# Editing a minibinder against intraflagellar transport protein 25 homolog

The binder covers a surface of intraflagellar transport protein 25 homolog that is built mostly from loops, with a few strand residues among them. The patch mixes aromatic rings, histidines, threonines and acidic side chains.

Target sequence: MRKVDLCLSSEGAEVILATSSDEKHPPESVIDGNPETFWTTTGMFPQEFIISFHKHVRIEKLVIQSYLVRTLRIEKSTSKEPVDFEQWIEREFTHTEGQLQNEIMACECSATYLRVIIVSAFDHFASVHSISAEGVAISDLS

The binder has 63 residues and faces this surface with two helices.

Starting sequence: MSEEEKIEILLEIIDILEKMEGTLKKAYKYFQEGNMKRYNFYKEIYNIFKARAEELLREVLEA

A model of the two together, with the target as the first chain:
């Protein structure tokens, strides 16, 4: 079985940077495998967070559960450090009153980092409840 | 803290107050509709913004 959720903290993923924070809703809520937790923007857009896989991975599918996100941009990096990001995905989400957004992106890339940028929202804030990345580890970083 | 830095923080507080107003209106709407899940969610977001505003105000007053 080759596919795992690369974005789970139990698989070694870590949120290494977030431009918004709240003690009770930390950015790690995005990768804890618990859809009842969330991270929310607390400032003016854009707001972003960076996930480190701590290894080289091949992503085949992303799924994002969110609320009030309008424009989402995802950048990737294959560097040892969180630099040299390249745009990978840019999506305009739709919003239905009172409902979570569940966006599935069947896009492939190789990465060591993902930079997830909430460019704009349908309201004064947006929240991310989970992000999952179906794929495989390619190699250890050595 | 310079006067310019204090003004920037006060402007940020104003932005957060607008977010607080918007989230309270949504919380009230869902409360009236009996949607307690969404009511509690928006109330929680409101409390996040309120705590941030209090933090920024403290910075200005203590400078």
């Amino acid at each position: 079985m080759r596919k795992v959720d690369l974005c789970l903290s139990s698989e070694g993923a870590e949120v290494i940077l977030a431009t918004s924070s709240d003690e009770k809703h930390p950015p790690e809520s995005v990768i804890d495998g618990n859809p009842e937790t969330f991270w929310t923007t607390t400032g003016m857009f854009p707001q972003e967070f960076i996930i480190s896989f701590h290894k080289h991975v091949r992503i085949e599918k992303l799924v994002i559960q969110s609320y009030l996100v309008r424009t989402l941009r995802i950048e990737k990096s294959t560097s040892k450090e969180p630099v040299d990001f390249e745009q990978w995905i840019e999506r305009e989400f739709t919003h239905t009153e009172g409902q979570l957004q569940n966006e599935i992106m069947a896009c492939e890339c190789s990465a060591t980092y993902l930079r997830v940028i909430i460019v704009s929202a349908f309201d004064h804030f947006a929240s991310v409840h989970s992000i999952s990345a179906e794929g495989v580890a390619i190699s250890d970083l050595s | 803290m310079s006067e310019e830095e204090k003004i920037e923080i006060l402007l940020e507080i104003i932005d957060i107050l607008e977010k607080m107003e918007g989230t309270l209106k949504k919380a009230y709407k869902y409360f009236q509709e009996g949607n307690m899940k969404r009511y509690n969610f928006y109330k929680e977001i409101y409390n996040i913004f309120k705590a941030r505003a209090e933090e920024l105000l403290r910075e200005v007053l203590e400078a």

Every structure and every change in binding described here is computed, and none is measured. Each variant is made from the parent sequence, meaning the best design so far, and compared with it.

## 1. D15Y

Binder D15, in helix 1, rests against target M44. With tyrosine there, the variant is far inferior by the score and is dropped. It has no reliably predicted pose, so contacts cannot explain the loss, though the ring may be too bulky for the site.

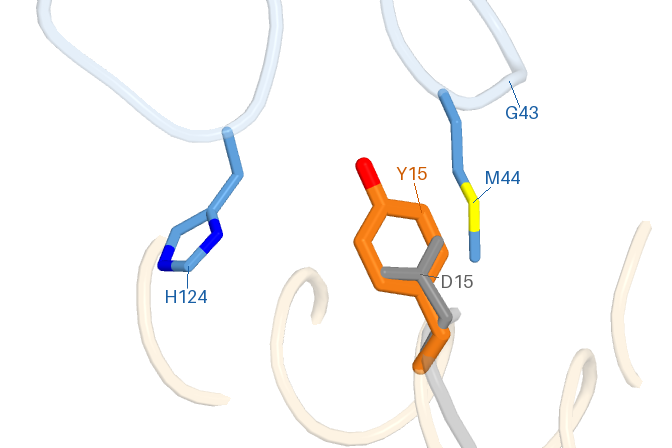
D15Y beside target G43, M44 and H124, with the old side chain in gray, the new one in orange and target residues in blue. In every panel, a dashed line is a polar contact in that particular model; the description keeps to bonds found in a majority of the models.

## 2. I45L

In helix 2, binder I45 sits against target F38, T40 and F125. The score rates leucine inferior, and isoleucine stays. The variant's placement is uncertain. Since the two side chains are the same size, shape probably matters here.

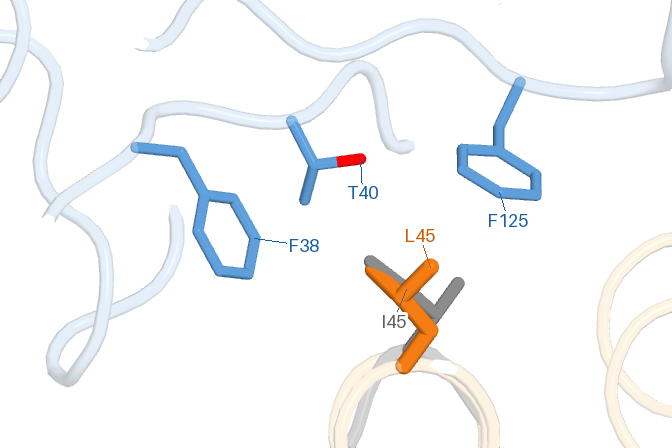
I45L with target F38, T40 and F125.

## 3. K19D

Binder K19, in helix 1, touches target G43 and H124 and hydrogen bonds to the H124 backbone. The aspartate variant is inferior by the score and is set aside.

D19 touches only target H124. Binder T23 and F49 gain contacts with that histidine, but T23 leaves target F125 and binder K29 loses its salt bridge to target E97. A negative charge may be unwelcome near the loop carrying target D123.

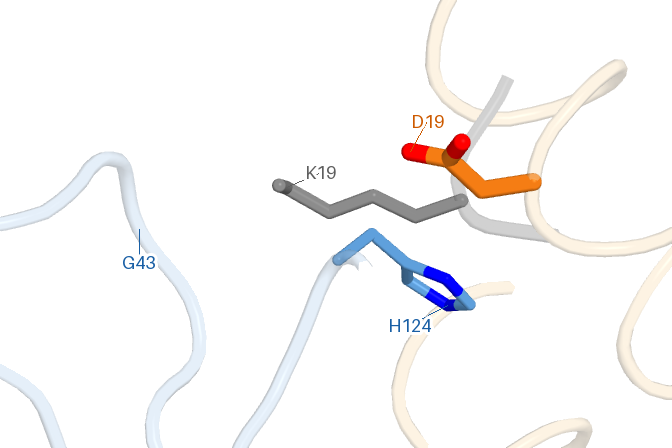
K19D with target G43 and H124.

## 4. F41H

Binder F41, in helix 2, lies among the rings of target F38, Y67 and F125. Histidine proves superior by the score, and F41H enters the parent sequence.

H41 keeps those neighbors and adds a hydrogen bond to target S127. Among other shifts, binder K37 gains a salt bridge to target E36, while binder K19 loses its backbone hydrogen bond. The likely advantage is a compact ring that both fits among aromatics and pairs with a hydroxyl.

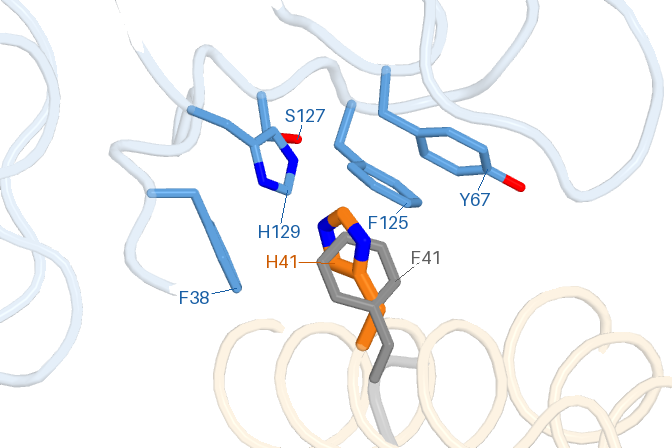
F41H with target F38, Y67, F125, S127 and H129.

## 5. N35L

N35, in a binder loop, only grazes target G98. By the score, leucine is far inferior, so the parent sequence stands.

L35 makes no lasting target contact, and binder Y42 moves its hydrogen bond from target Y67 to D123. These changes hardly explain so large a loss. Leucine may suit the loop's conformation poorly.

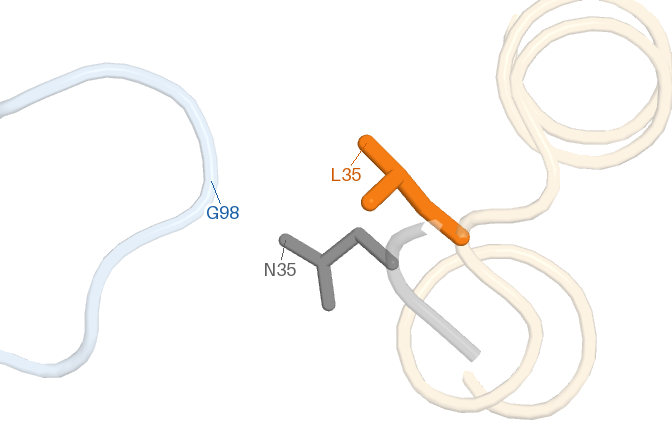
N35L with target G98.

## 6. Y30F and N47E

Binder Y30, in helix 1, lies against target E97 and G98 and hydrogen bonds to the G98 backbone. Binder N47, in helix 2, has no stable target contact. Together the edits are superior by the score, and both are carried forward.

F30 keeps the packing without the hydrogen bond, and E47 does not engage the target. The hydroxyl appears dispensable, but the contacts do not explain the gain, and neither edit can be credited alone.

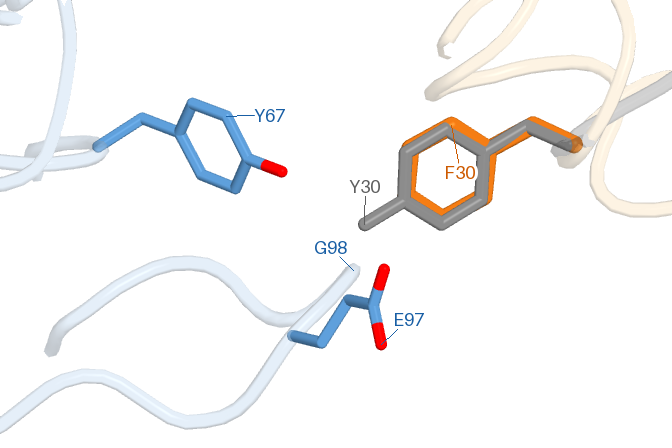
Y30F with target Y67, E97 and G98.

## 7. G22R

Binder G22, in helix 1, has no side chain and no persistent target contact. The arginine variant is superior by the score and becomes the parent sequence.

R22 forms a salt bridge with target D123 and leans on H124. New hydrogen bonds also join binder T23 to target H124 and binder N35 to the target G98 backbone, while binder H41 loses touch with target F125. The gain plausibly comes from a long, positive side chain reaching an acidic partner.

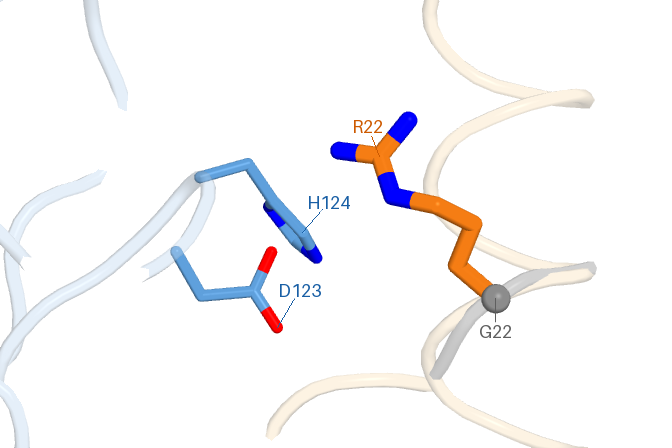
G22R with target D123 and H124.

## 8. T23Q

Binder T23, in helix 1, hydrogen bonds to target H124. Glutamine comes out far inferior by the score and is not kept. No dependable pose emerges, but the longer side chain may not fit where threonine does.

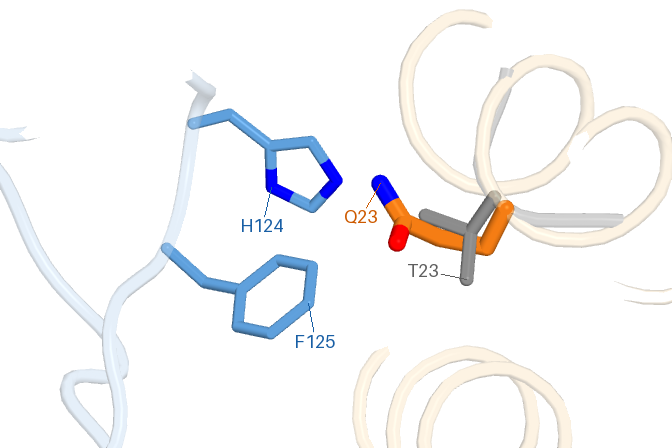
T23Q laid onto the parent sequence's pose, with target H124 and F125.

## 9. I48L and R52A

In helix 2, binder I48 contacts target D22 and H25, and binder R52 hydrogen bonds to the backbone of target T42. The pair of edits is far inferior by the score, and both are discarded.

The binding arrangement becomes uncertain. Alanine cannot supply arginine's hydrogen bond, and leucine alters the packing shape, so either or both could be responsible.

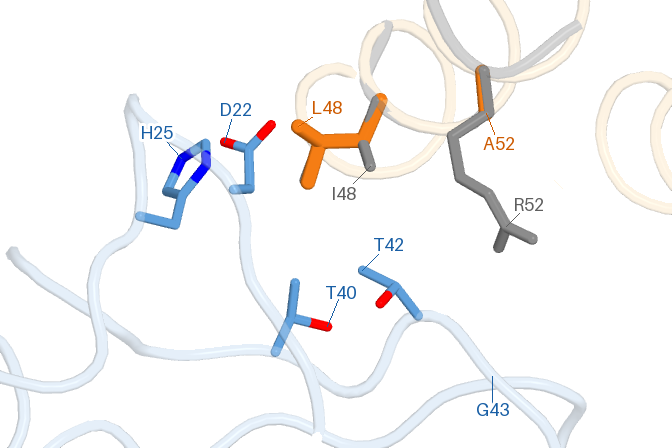
I48L and R52A laid onto the parent sequence's pose, with target D22, H25, T40, T42 and G43.

## 10. R38K

Binder R38, in helix 2, lies across target Y67, G98 and L100. Lysine preserves the charge, yet the score finds it far inferior, and arginine remains.

The variant cannot be placed with confidence. Positive charge is evidently not enough, and the site may prefer a broad, flat group such as arginine's tip.

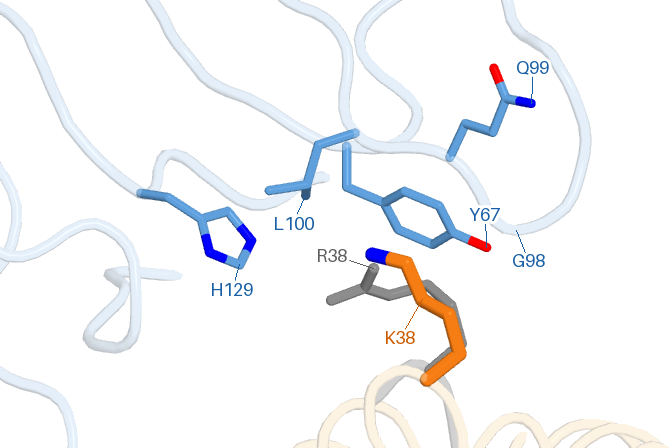
R38K with target Y67, G98, Q99, L100 and H129.

## 11. F30L and F49H

Binder F30, in helix 1, covers target E97 and G98, while binder F49, in helix 2, meets target T42 and H124. This variant is inferior by the score, and both phenylalanines stay.

L30 only brushes target G98. H49 touches and hydrogen bonds to target H124 but no longer meets T42. Reduced packing at either site may outweigh the new bond.

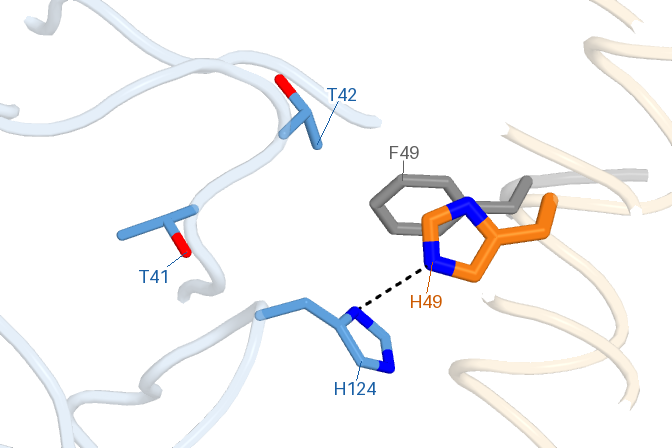
F49H with target T41, T42 and H124.

## 12. E44Q

Binder E44, in helix 2, hydrogen bonds to target H25 and rests against both H25 and F38 of the target. Glutamine is about level by the score, leaving the parent sequence unchanged. Q44 makes the same contacts, which suggests that the charge adds little.

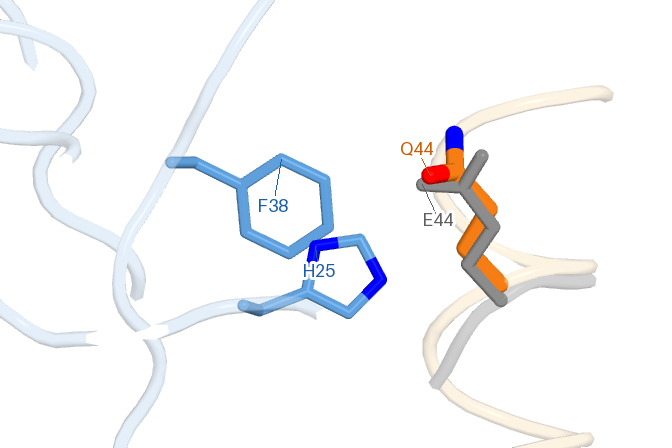
E44Q with target H25 and F38.

## 13. N35H and E44S

Binder loop residue N35 now hydrogen bonds to the target G98 backbone, and binder E44 contacts target H25 and F38. The score is essentially unmoved by the two edits, and neither is adopted.

H35 preserves the backbone bond, and binder R38 gains one to target G98 too. S44 scarcely reaches its neighbors. Position 44 seems tolerant, although the edits could be offsetting each other.

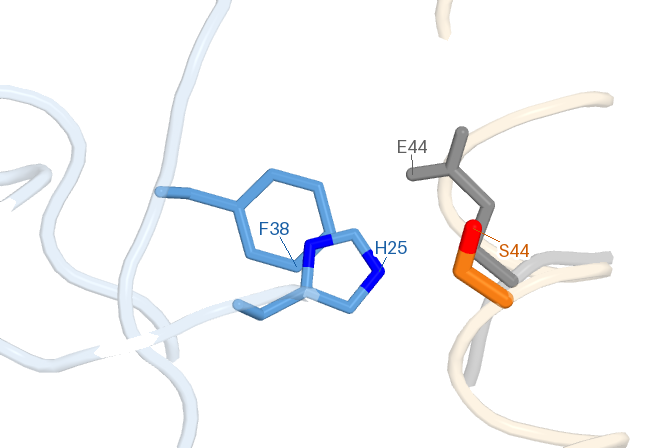
E44S with target H25 and F38.

## 14. R22Y

Binder R22 pairs with target D123 and lies against H124. Tyrosine makes the design far inferior by the score, so arginine is retained.

Y22 touches both residues, but a neutral hydrogen bond replaces the salt bridge. The hydrogen bonds from binder T23 and N35 also disappear. This supports the inference that charge pairing with target D123 matters.

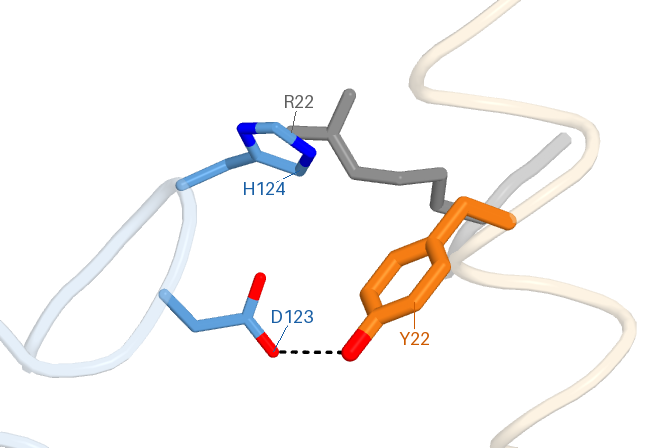
R22Y with target D123 and H124.

## 15. K29Y

Binder K29, in helix 1, forms a salt bridge with target E97. The tyrosine variant is comparable by the score and is not taken forward.

Y29 lies against target E97 and hydrogen bonds to it, while binder N35 loses its bond to target G98. The new contacts may roughly compensate for those lost.

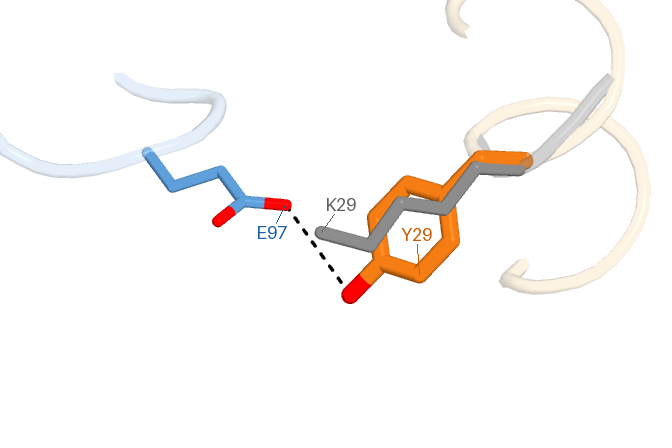
K29Y with target E97.

## 16. N35D, H41F and I45V

Binder N35 bonds to the target G98 backbone. In helix 2, binder H41 touches target F38 and Y67 and bonds to S127, and binder I45 meets target T40 and F125. By the score the combination is inferior, and all three edits are dropped.

D35 disengages from the target. F41 reaches target F125 and H129 but gives up the S127 bond, and V45 trades target T40 for F38. Binder R38 also loses packing against target Y67 and L100. The missing hydrogen bonds are a plausible cause, consistent with variant 4, but no edit is isolated here.

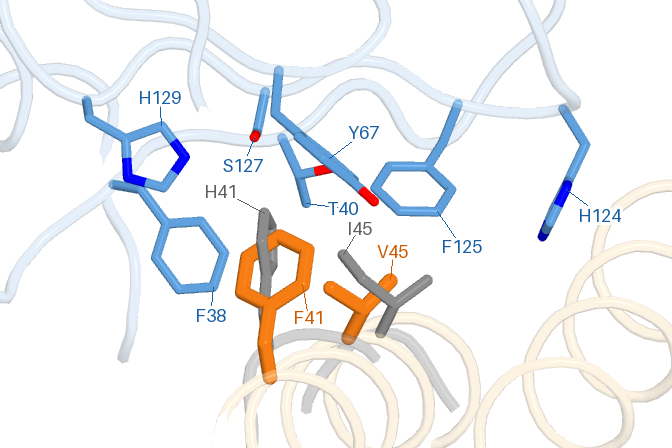
H41F and I45V with target F38, T40, Y67, H124, F125, S127 and H129.

## 17. H41W

Binder H41 sits against target F38 and Y67 while bonding to S127. Tryptophan is far inferior by the score, and histidine stays. There is no trustworthy pose to inspect, but the double ring is probably too large for this space.

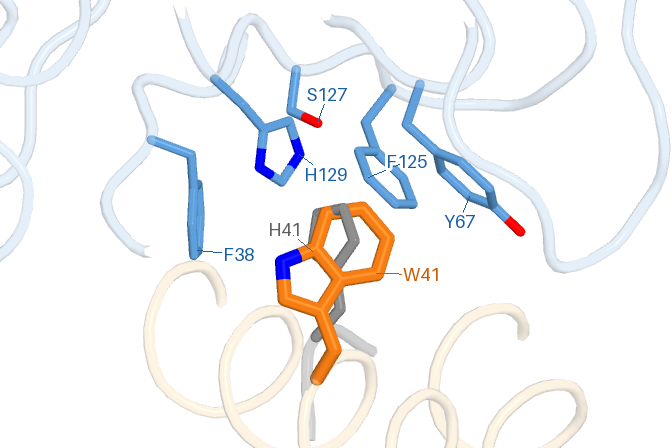
H41W with target F38, Y67, F125, S127 and H129.

## 18. K19G, R38F and Y42L

In helix 1, binder K19 touches target H124. In helix 2, binder R38 spans target Y67, G98 and L100, and binder Y42 contacts target Y67 and F125, hydrogen bonding to Y67. The variant is superior by the score, and all three edits are kept.

Binder F38 retains arginine's neighbors and adds target Q99. L42 touches only target F125, and G19 hardly meets target H124. Binder K26 gains a salt bridge to target D123 and packing against E97, and binder E12 reaches target M44. Binder R22 and T23 lose their contacts with target H124, and binder K29 loses its salt bridge. A flat hydrophobic group at position 38 may help, which would fit the lysine result, but the gain belongs to the three edits together.

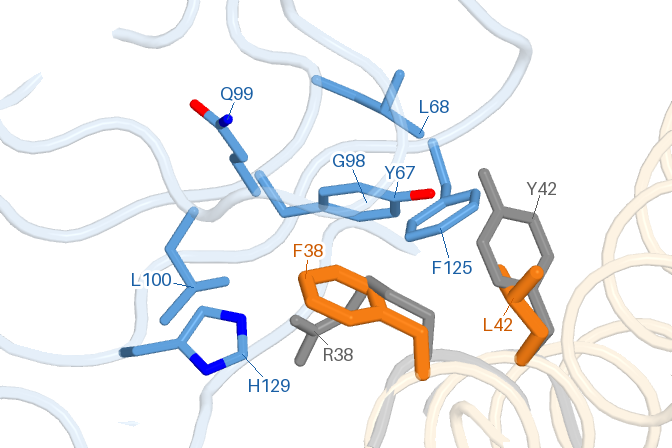
R38F and Y42L with target Y67, L68, G98, Q99, L100, F125 and H129.

## The final design

Variant 18 is the best overall, carrying K19G, G22R, Y30F, R38F, F41H, Y42L and N47E. It is far superior to the starting design by the score, and its interface is predicted with confidence.

Final sequence: MSEEEKIEILLEIIDILEGMERTLKKAYKFFQEGNMKFYNHLKEIYEIFKARAEELLREVLEA

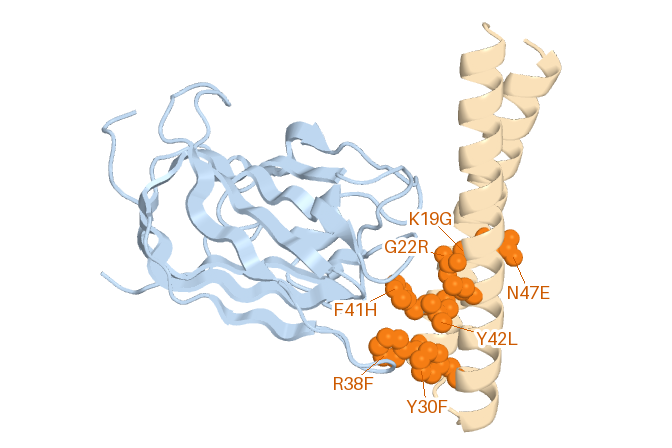
The final complex, with the target in pale blue, the binder in pale orange and side chains that differ from the start as orange spheres.

## What this target wants from a binder

The predictions favor a closely fitted helix 2 over the target's aromatic residues. Histidine is preferred at binder position 41, where it meets target F38, Y67 and H129 and bonds to S127, and isoleucine at 45, against target F38, T40 and F125. Position 38 appears to want a flat side chain near target Y67 and L100. Binder L42, I48 and F49 extend the packing, though they are tested only in combinations.

On helix 1, predicted binding benefits from arginine at 22 opposite target D123. The best design also has binder K26 bridging target E97 and D123, and binder F30 covering target E97 and G98. Positions 29 and 44 tolerate the substitutions tried, and loop position 35 fares best with a neutral polar residue that can bond to the target G98 backbone.

The predictions disfavor the larger side chains tried at binder positions 15, 23 and 41, aspartate at 19, tyrosine at 22 and leucine at 35. Even the conservative edits I45L and R38K reduce predicted binding, so matching a residue's size or charge is no guarantee of fit.